The target was a PDZ domain-containing protein from an unclassified Bradyrhizobium, and the sequence used may represent just one domain of it. The site was a patch where two helical stretches met strands and loops, offering hydrophobic side chains, exposed backbone and a few charges. The binder was a nanobody of 125 residues.

Target sequence: MPTPGIAIVAASEAVAARLGTEGLIVVRTAPGSPAERAGIRGVDLSSGTLGDVITAADGKLVRRLSDLTDRIEQIGIGKPVRLSLRCEGGARDADVDIGRAH

Starting nanobody: QVQLQESGGGLVQPGGSLRLSCAASGLTSSKAYMGWFRQAPGKEREFVAMILPELDLTDYADSVKGRFTISRDNGKNTVYLQMDSLKPEDTAVYYCAARDPIFITSRSTVRKFSWGQGTQVTVSS

Here is the predicted structure of the unmutated complex.
């Protein structure tokens, strides 16, 4: 299920644990979503790339989906959340606008 | 040190079928990306299919969708490529590829694909 507000599909906590990942693995972003527009990348099997891993939201650690969704609810629609991301090329931040479903 | 061993290549008539197998050893996790690439003479190596069962994901090159099926044996590091409705343009050396998932942590390292030696598939009358 896509995450409300920024529209990502994340791996479950159990899957992330099996893969040894500390953070929330992005499997895909919804087309046209705030996450896609912010350049967040999901899993790309053709290149063998594991998607971006969300490690923090506004500096607060993200370990499970509820960590992210709780922060998004606190911030509210129309404002950005700063996600800390790790990927194969290193760490980066992305500002993602919190939107409502269309 | 990852080692990949392909099998199942050969000569087949157009419309025929082959099943390729690739057994992996030396992976640090049974949860690696595994899949297939191919290279025809004079062409660049191209993606064919990839599977990551932990996320219930598969993907295929457009040129093989509906004709090829990738699968992986649970609990074993063996991947299969069932190739049906083969065409002369499928003629190539097929390479097994594997990559341990890159687990993004403060201590992670990036890893390249490991490659097999390749198996020849020839589709000809």
């Amino acid at each position: 299920m896509p995450t409300p507000g920024i529209a990502i599909v994340a791996a479950s906590e159990a899957v992330a644990a099996r893969l040894g990942t500390e953070g929330l693995i992005v499997v895909r972003t919804a087309p046209g979503s705030p996450a896609e527009r912010a350049g967040i990348r999901g899993v790309d099997l053709s290149s063998g790339t594991l998607g971006d891993v969300i490690t923090a939201a506004d500096g607060k650690l993200v370990r499970r989906l509820s960590d992210l969704t709780d922060r998004i609810e606190q911030i509210g629609i129309g404002k950005p959340v700063r996600l800390s991301l790790r990927c194969e090329g290193g760490a980066r931040d992305a500002d993602v606008d919190i939107g409502r479903a269309h | 040190q990852v080692q990949l061993q392909e099998s199942g290549g050969g000569l087949v008539q157009p419309g025929g079928s082959l099943r390729l197998s690739c057994a992996a050893s030396g992976l640090t996790s049974s949860k690696a990306y595994m899949g297939w690439f191919r290279q025809a003479p004079g062409k660049e190596r191209e993606f064919v299919a990839m599977i990551l069962p932990e996320l219930d994901l598969t993907d295929y090159a457009d040129s093989v969708k509906g004709r090829f099926t990738i699968s992986r044996d649970n609990g074993k590091n063996t991947v299969y490529l069932q190739m049906d409705s083969l065409k002369p343009e499928d003629t190539a050396v097929y390479y097994c590829a594997a990559r341990d998932p890159i687990f993004i942590t403060s201590r992670s390292t990036v890893r390249k694909f490991s490659w097999g030696q390749g198996t020849q598939v020839t589709v000809s009358s």

All structures and outcomes here came from computer prediction, not measurement, so real binding may differ. Residues are numbered sequentially along each chain, without an antibody numbering scheme.

At the start, the nanobody's CDR1 and CDR2 loops lay against the target's Leu19, Leu45 and nearby residues, while CDR3 reached Arg86, Cys87 and Glu88. Each round altered the best design so far, called the reference. Throughout, substituted residues belong to the binder, and the residues they touch belong to the target.

## Round 1: R99K + P101A

We began in CDR3. Arg99 had formed a hydrogen bond to the backbone of Gly48 and a salt bridge with Glu88, while Pro101 had no steady contact. With lysine and alanine in their places, the design ranked better and became the reference.

Lys99 gave up the salt bridge but bonded to the backbones of both Ser47 and Gly48, and Ala101 grazed Leu19. The binder's Glu54 gained a salt bridge with Arg18, and its Phe103 traded packing on Leu19 for a backbone-to-backbone hydrogen bond. The loop may have settled more comfortably, though neither substitution could be credited alone.

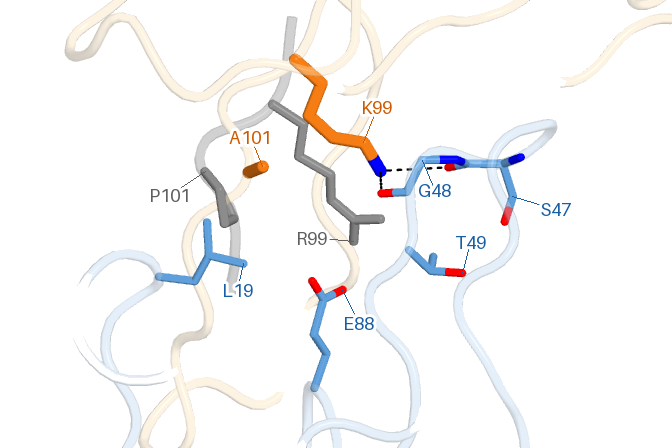
R99K + P101A near the target's Leu19, Ser47, Gly48 and Glu88, with old side chains gray, new ones orange and target residues blue. In every panel, a dashed line is a polar contact in that particular model; the description keeps to bonds found in a majority of the models.

## Round 2: T105S

Thr105, further along CDR3, had only brushed Arg86. Trimming it to serine was predicted to strengthen binding, and the substitution was kept.

The backbone of Ser105 now hydrogen-bonded to Arg86, and the binder's Ile102 packed against Leu19. Removing threonine's branch perhaps let the loop shift closer.

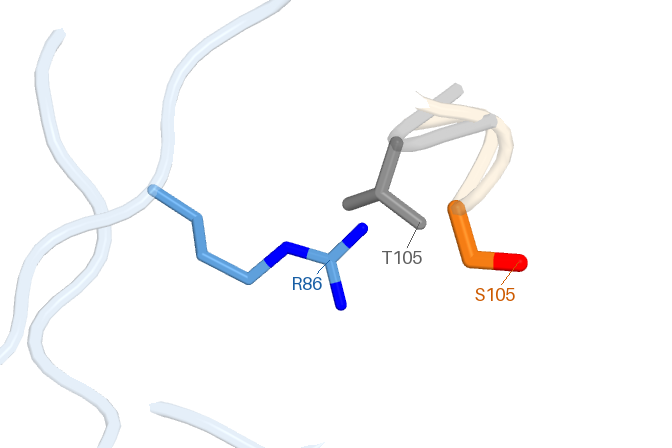
T105S beside the target's Arg86.

## Round 3: R111G

Arg111 in CDR3 had made only glancing contact with Glu88. The glycine variant ranked far lower and was dropped.

Gly111 had no steady contact, and other CDR3 contacts with Ser47, Leu19 and Cys87 disappeared, although the binder's Phe103 regained packing on Leu19. Glycine's flexibility may have unsettled the loop, or the positive charge near Glu88 may have mattered.

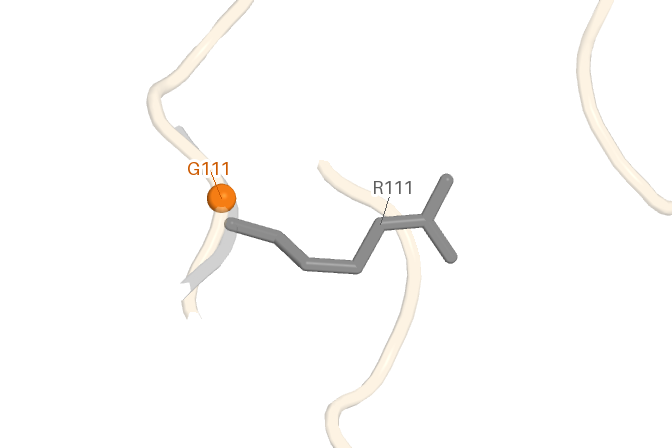
R111G, with no target residue close enough to draw.

## Round 4: F103V + I104S

Phe103, in the middle of CDR3, had packed against Thr21, Leu50, Val53 and Arg86 through Glu88, besides its backbone bond with Leu19. Ile104 had no steady contact by now. The double variant was expected to be a weaker binder and was set aside.

Val103 reached only Thr21 and Leu50, Ser104 skimmed Arg86, and the binder's Ile102 left Leu19. The missing ring was a plausible cause, but two things had changed.

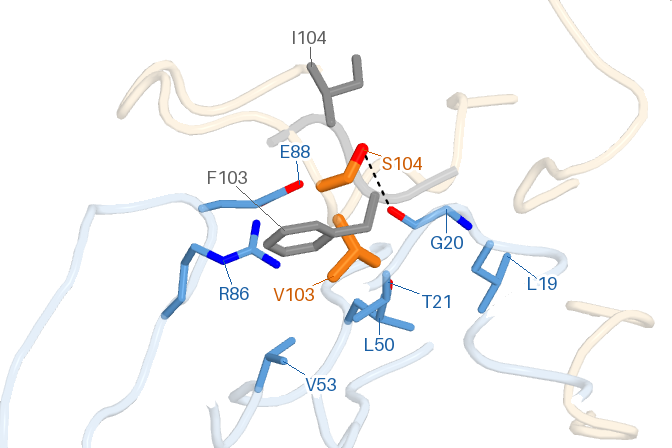
F103V + I104S among the target's Leu19, Thr21, Leu50, Val53 and Arg86.

## Round 5: F103V

Here the same well-packed phenylalanine became valine on its own. This ranked worse, so the reference stood.

Val103 touched only Leu19 and Leu50, the backbone bond was gone, and the binder's Ile102 again left Leu19. Valine was evidently enough to cause a decline, probably because it could not fill the ring's space.

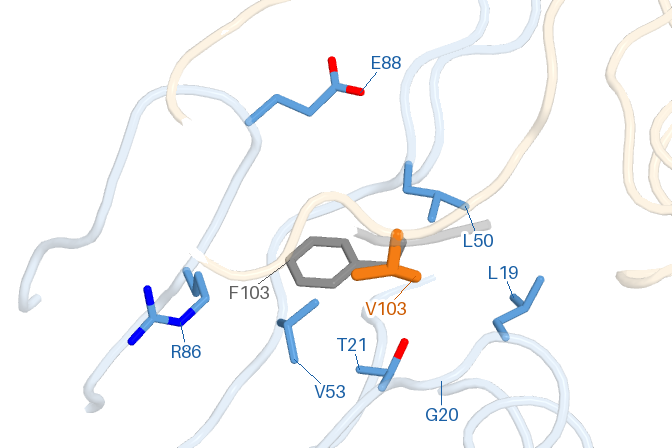
F103V with the target's Leu19, Thr21, Leu50, Val53 and Arg86.

## Round 6: E54L + D59I

Two CDR2 acids became hydrophobic. Glu54 had packed on Arg18 and Leu19 and paired with Arg18's charge, while Asp59 had rested against Leu45. The pair was expected to reduce affinity sharply and was discarded.

The variant could not be placed reliably on the target. Losing the salt bridge might have contributed, but so might the branched side chain at 59.

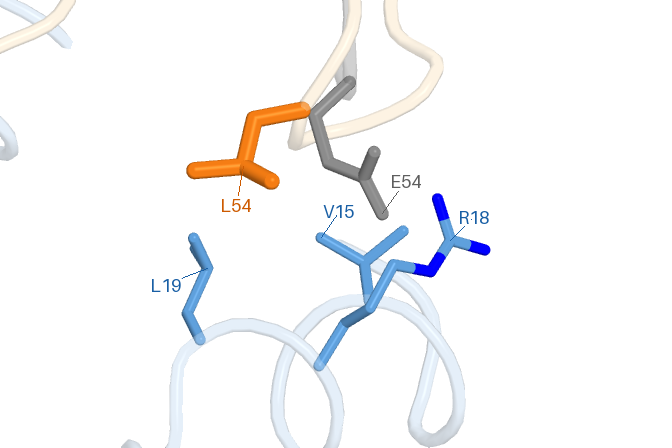
E54L near the target's Val15, Arg18 and Leu19.

## Round 7: L55P

Leu55 in CDR2 had leaned on the helical residues Val15 and Leu19. With proline there, the design ranked much worse and went no further.

No trustworthy binding arrangement emerged. Proline lacks leucine's reach and constrains the backbone, so it could have spoiled both the packing and the loop's shape.

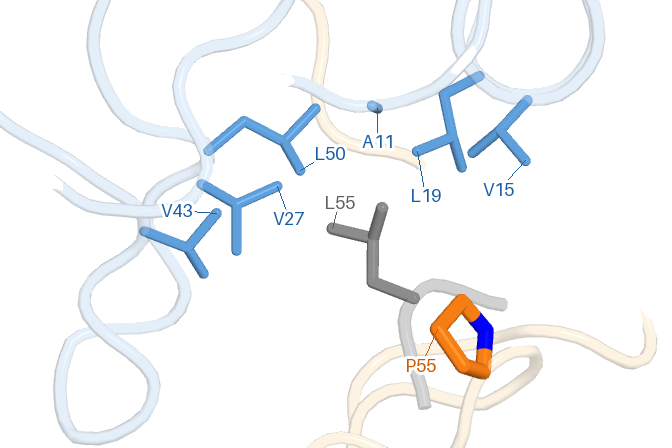
L55P, laid onto the earlier design's pose, near the target's Ala11, Val15 and Leu19.

## Round 8: Y33F + S108T

Tyr33 in CDR1 had packed on Leu45, Gly48, Thr49 and Leu50 and hydrogen-bonded to Leu50's backbone. Ser108 in CDR3 had no steady contact. The variant ranked about the same, and the reference was retained.

Phe33 lost the hydrogen bond but kept the packing and added Val43. Thr108 stayed clear of the target, and the binder's Ser105 lost its bond to Arg86. The ring at 33 seemed to matter more than its hydroxyl.

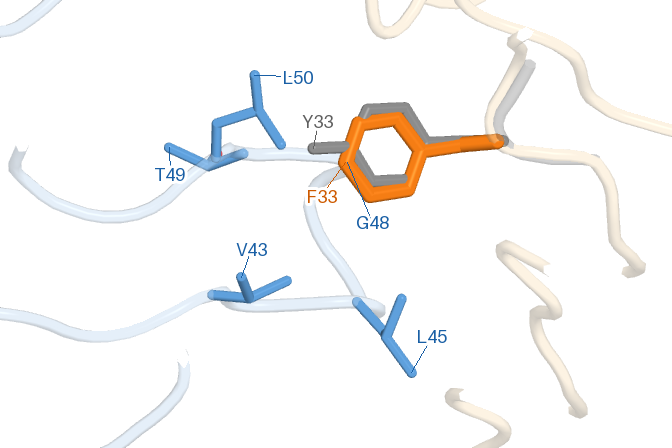
Y33F against the target's Val43, Leu45, Gly48, Thr49 and Leu50.

## Round 9: L57F

Leu57 in CDR2 had nestled among Val27, Val43 and Leu45. Phenylalanine was predicted to weaken binding greatly, so leucine stayed.

The modelled complex was too uncertain to assign contacts. Since both side chains are hydrophobic, the likely problem was shape, with a rigid ring too bulky for this spot.

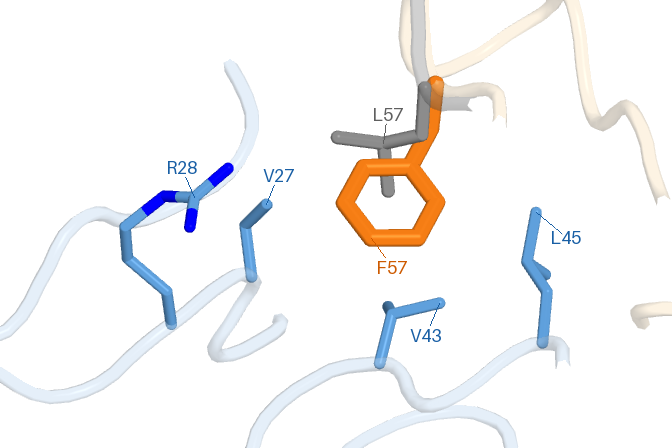
L57F with the target's Val27, Arg28, Val43 and Leu45.

## Round 10: L52M

Leu52, also in CDR2, had lightly touched Leu45 and Leu50. The methionine variant ranked lower and was not kept.

Met52 reached Leu19, and the binder's Leu55 gained Val43. However, its Ile102 and Phe103 lost their hold on Leu19, and Phe103 also left Thr21. The longer side chain may have gained its contact at CDR3's expense.

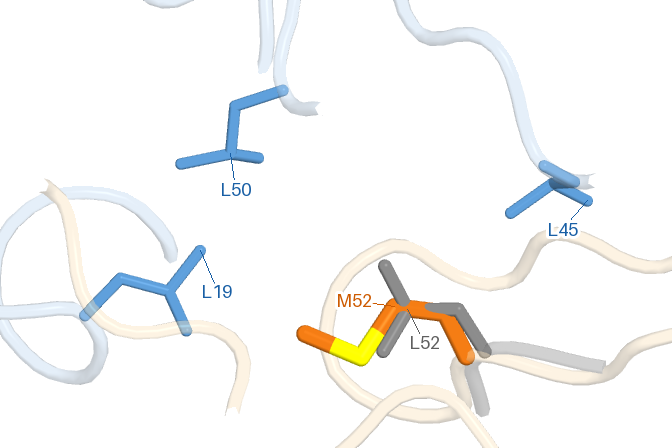
L52M among the target's Leu19, Leu45 and Leu50.

## Round 11: E54A + D56G

In CDR2, Glu54 had held its salt bridge with Arg18 and touched Leu19, while Asp56 had no steady contact. Shrinking both gave what was expected to be a far weaker binder, which was rejected.

Ala54 kept only Leu19, and Gly56 stayed out of contact. Despite new contacts with Thr49 and Leu45, the binder's Leu55 and Phe103 lost interactions with Leu19, and its Lys99 lost the bond to Ser47. Either the missing charges or a looser CDR2 could have been responsible.

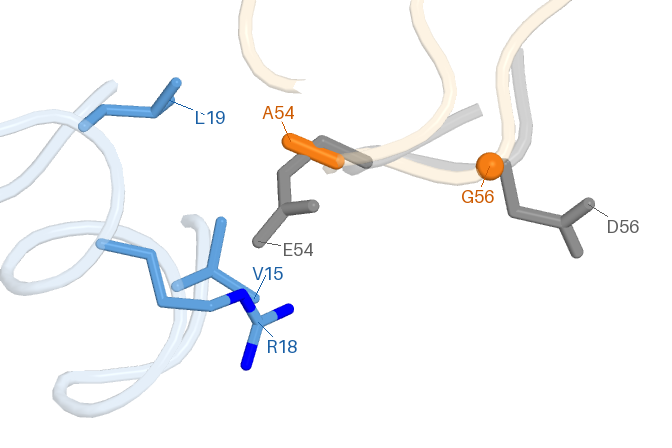
E54A + D56G near the target's Val15, Arg18 and Leu19.

## Round 12: A32Y + Y33F

Back in CDR1, Ala32 had no steady contact, while Tyr33 had packed on Leu45 and Gly48 through Leu50, bonding to the last one's backbone. Together, the substitutions were expected to enhance affinity, and this design became the reference.

Phe33 kept the packing without the hydrogen bond, and Tyr32 made no steady contact, so the contacts did not explain the gain. Tyr32 might have supported the loop from within, but it was never tested alone.

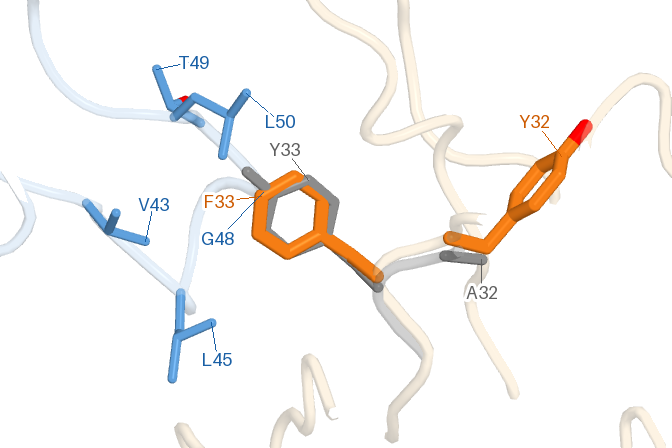
A32Y + Y33F beside the target's Val43, Leu45, Gly48, Thr49 and Leu50.

## Round 13: F103V + I104S

This pair returned on the new reference. Phe103 had bonded with Leu19 and packed on Thr21, Leu50, Val53, Arg86 and Cys87, while Ile104 had no steady contact. The variant ranked worse and was abandoned.

Val103 retained much of the packing but lost Thr21 and the backbone bond. Ser104 brushed Arg86 through Glu88, and the binder's Ile102 left Leu19. A smaller residue at 103 again appeared to loosen CDR3.

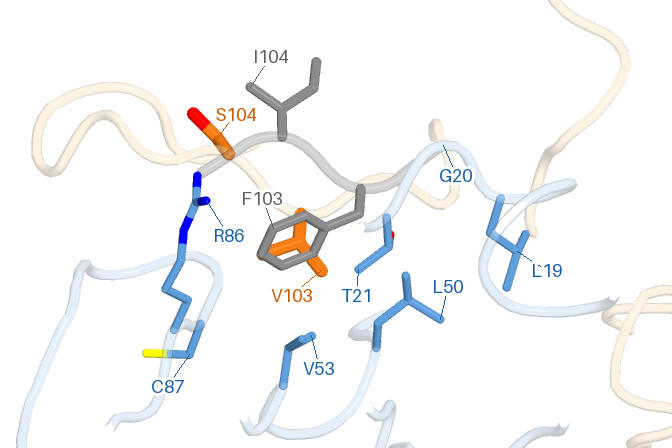
F103V + I104S with the target's Leu19, Thr21, Leu50, Val53, Arg86 and Cys87.

## Round 14: F103V + V110P

Valine replaced the same Phe103, and proline replaced Val110, a CDR3 residue that had grazed Glu88. The combination ranked far lower, leaving the reference unchanged.

Val103 kept only Thr21, Leu50 and Val53, while Pro110 still grazed Glu88. The binder's Lys31 gained a bond to Arg18's backbone and its Ile104 reached Arg86, but its Ile102 left Leu19. Proline's share of the decline was unclear.

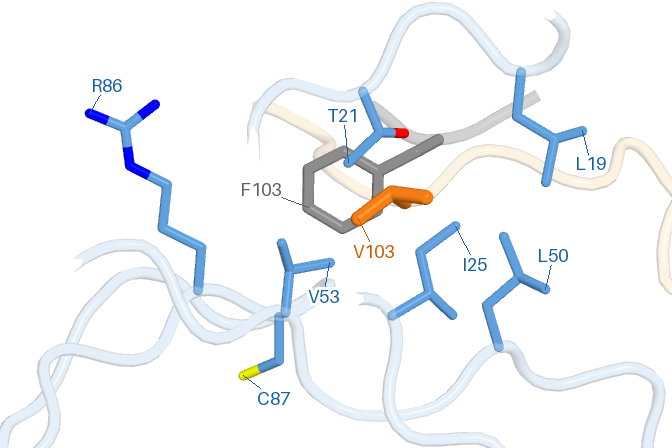
F103V among the target's Leu19, Thr21, Leu50, Val53, Arg86 and Cys87.

## Round 15: S108T

Ser108 in CDR3 had no steady contact with the target. Threonine left predicted binding essentially unchanged and was not adopted.

Thr108 made no steady contact either, so its extra methyl group probably had little to act on.

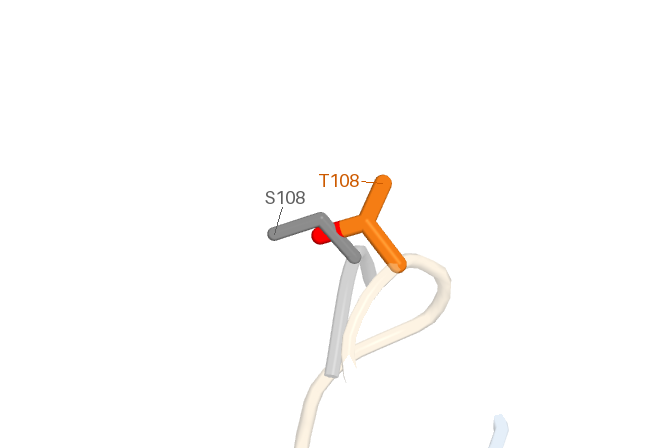
S108T, with no target residue near enough to show.

## Round 16: I104S + T109E

Within CDR3, Ile104 had no steady contact and Thr109 had just brushed Glu88. This pair was predicted to weaken binding and was left behind.

Ser104 skimmed Arg86, while Glu109 had no steady contact. Repulsion from the target's Glu88 was one possibility, and loss of isoleucine's support for the loop was another.

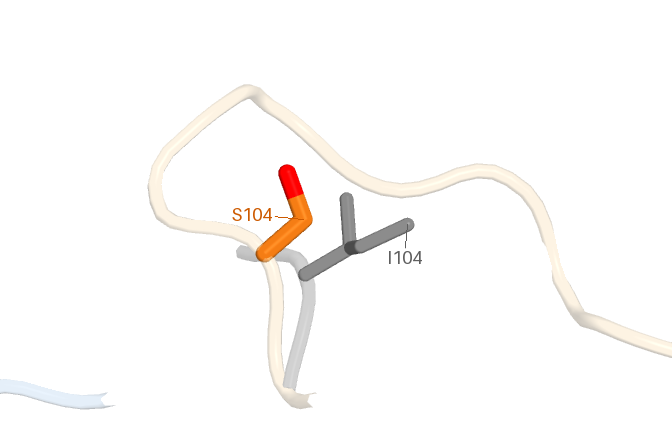
I104S, with no target residue within drawing distance.

## Round 17: F103V

Valine alone now replaced Phe103, which had spanned the target from Leu19 across Leu50 to Cys87. The design ranked far worse and was not carried forward.

Val103 had no steady contact at all, although the binder's Ile104 picked up Cys87. This supported the ring's role as an anchor, and showed that a large drop did not require round 14's proline.

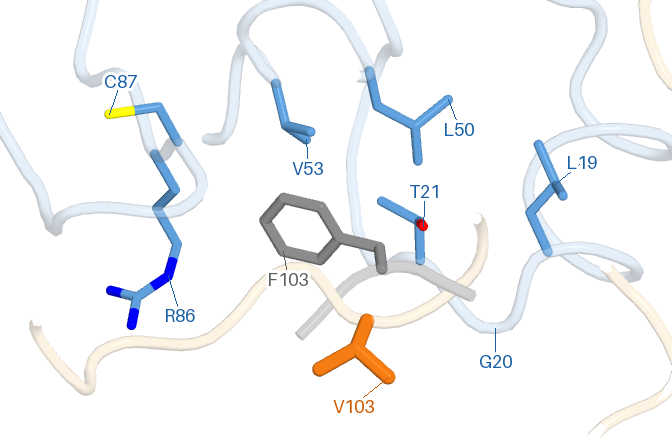
F103V near the target's Leu19, Thr21, Leu50, Val53, Arg86 and Cys87.

## Round 18: E54A + F103V

In this reference, Glu54 had packed on Leu19 without a salt bridge, and Phe103 had its usual broad contacts. Replacing both was expected to reduce affinity, so the reference held.

Ala54 still touched Leu19, and Val103 kept Thr21, Leu50 and Val53. The binder's Phe33 gained Val43, while its Ile102 left Leu19. The missing ring probably contributed, though why the decline was milder than with valine alone remained uncertain.

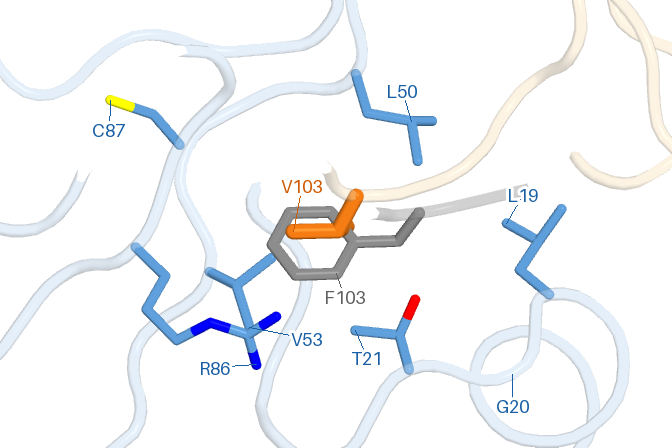
F103V beside the target's Leu19, Gly20, Thr21, Leu50 and Val53.

## The final design and the target's preferences

The best design came from round 12 and carried A32Y + Y33F + R99K + P101A + T105S. It ranked far better than the start, with moderate confidence in its predicted interface.

Final nanobody: QVQLQESGGGLVQPGGSLRLSCAASGLTSSKYFMGWFRQAPGKEREFVAMILPELDLTDYADSVKGRFTISRDNGKNTVYLQMDSLKPEDTAVYYCAAKDAIFISSRSTVRKFSWGQGTQVTVSS

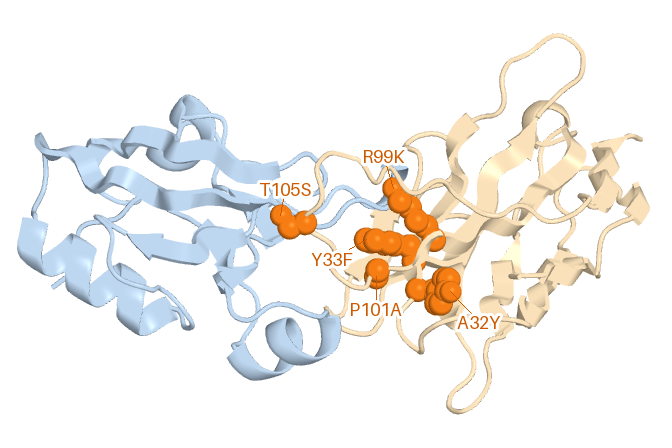
The whole final complex, with the target pale blue, the binder pale orange and side chains that differ from the start as orange spheres.

So what did the predictions favor? They favored a binder with an aromatic ring at 103, spanning the target's Thr21, Leu50, Val53, Arg86 and Cys87, and another at 33, over its Leu45 and Gly48 through Leu50, where the hydroxyl seemed dispensable. Leucines suited binder positions 52, 55 and 57, beside the target's hydrophobic residues. Lysine at 99, bonding to the target's Ser47 and Gly48 backbone, and serine at 105 were also favored. Lys99, Ala101 and Tyr32 of the binder earned their places only in combinations.

The predictions argued against valine at binder position 103, methionine at 52, proline at 55, phenylalanine at 57 and glycine at 111. They also disfavored removing CDR2's acids in the pairs tried. Overall, they favored hydrophobic side chains sized to fit, on loops that kept their hold on the target's Leu19 and its exposed backbone.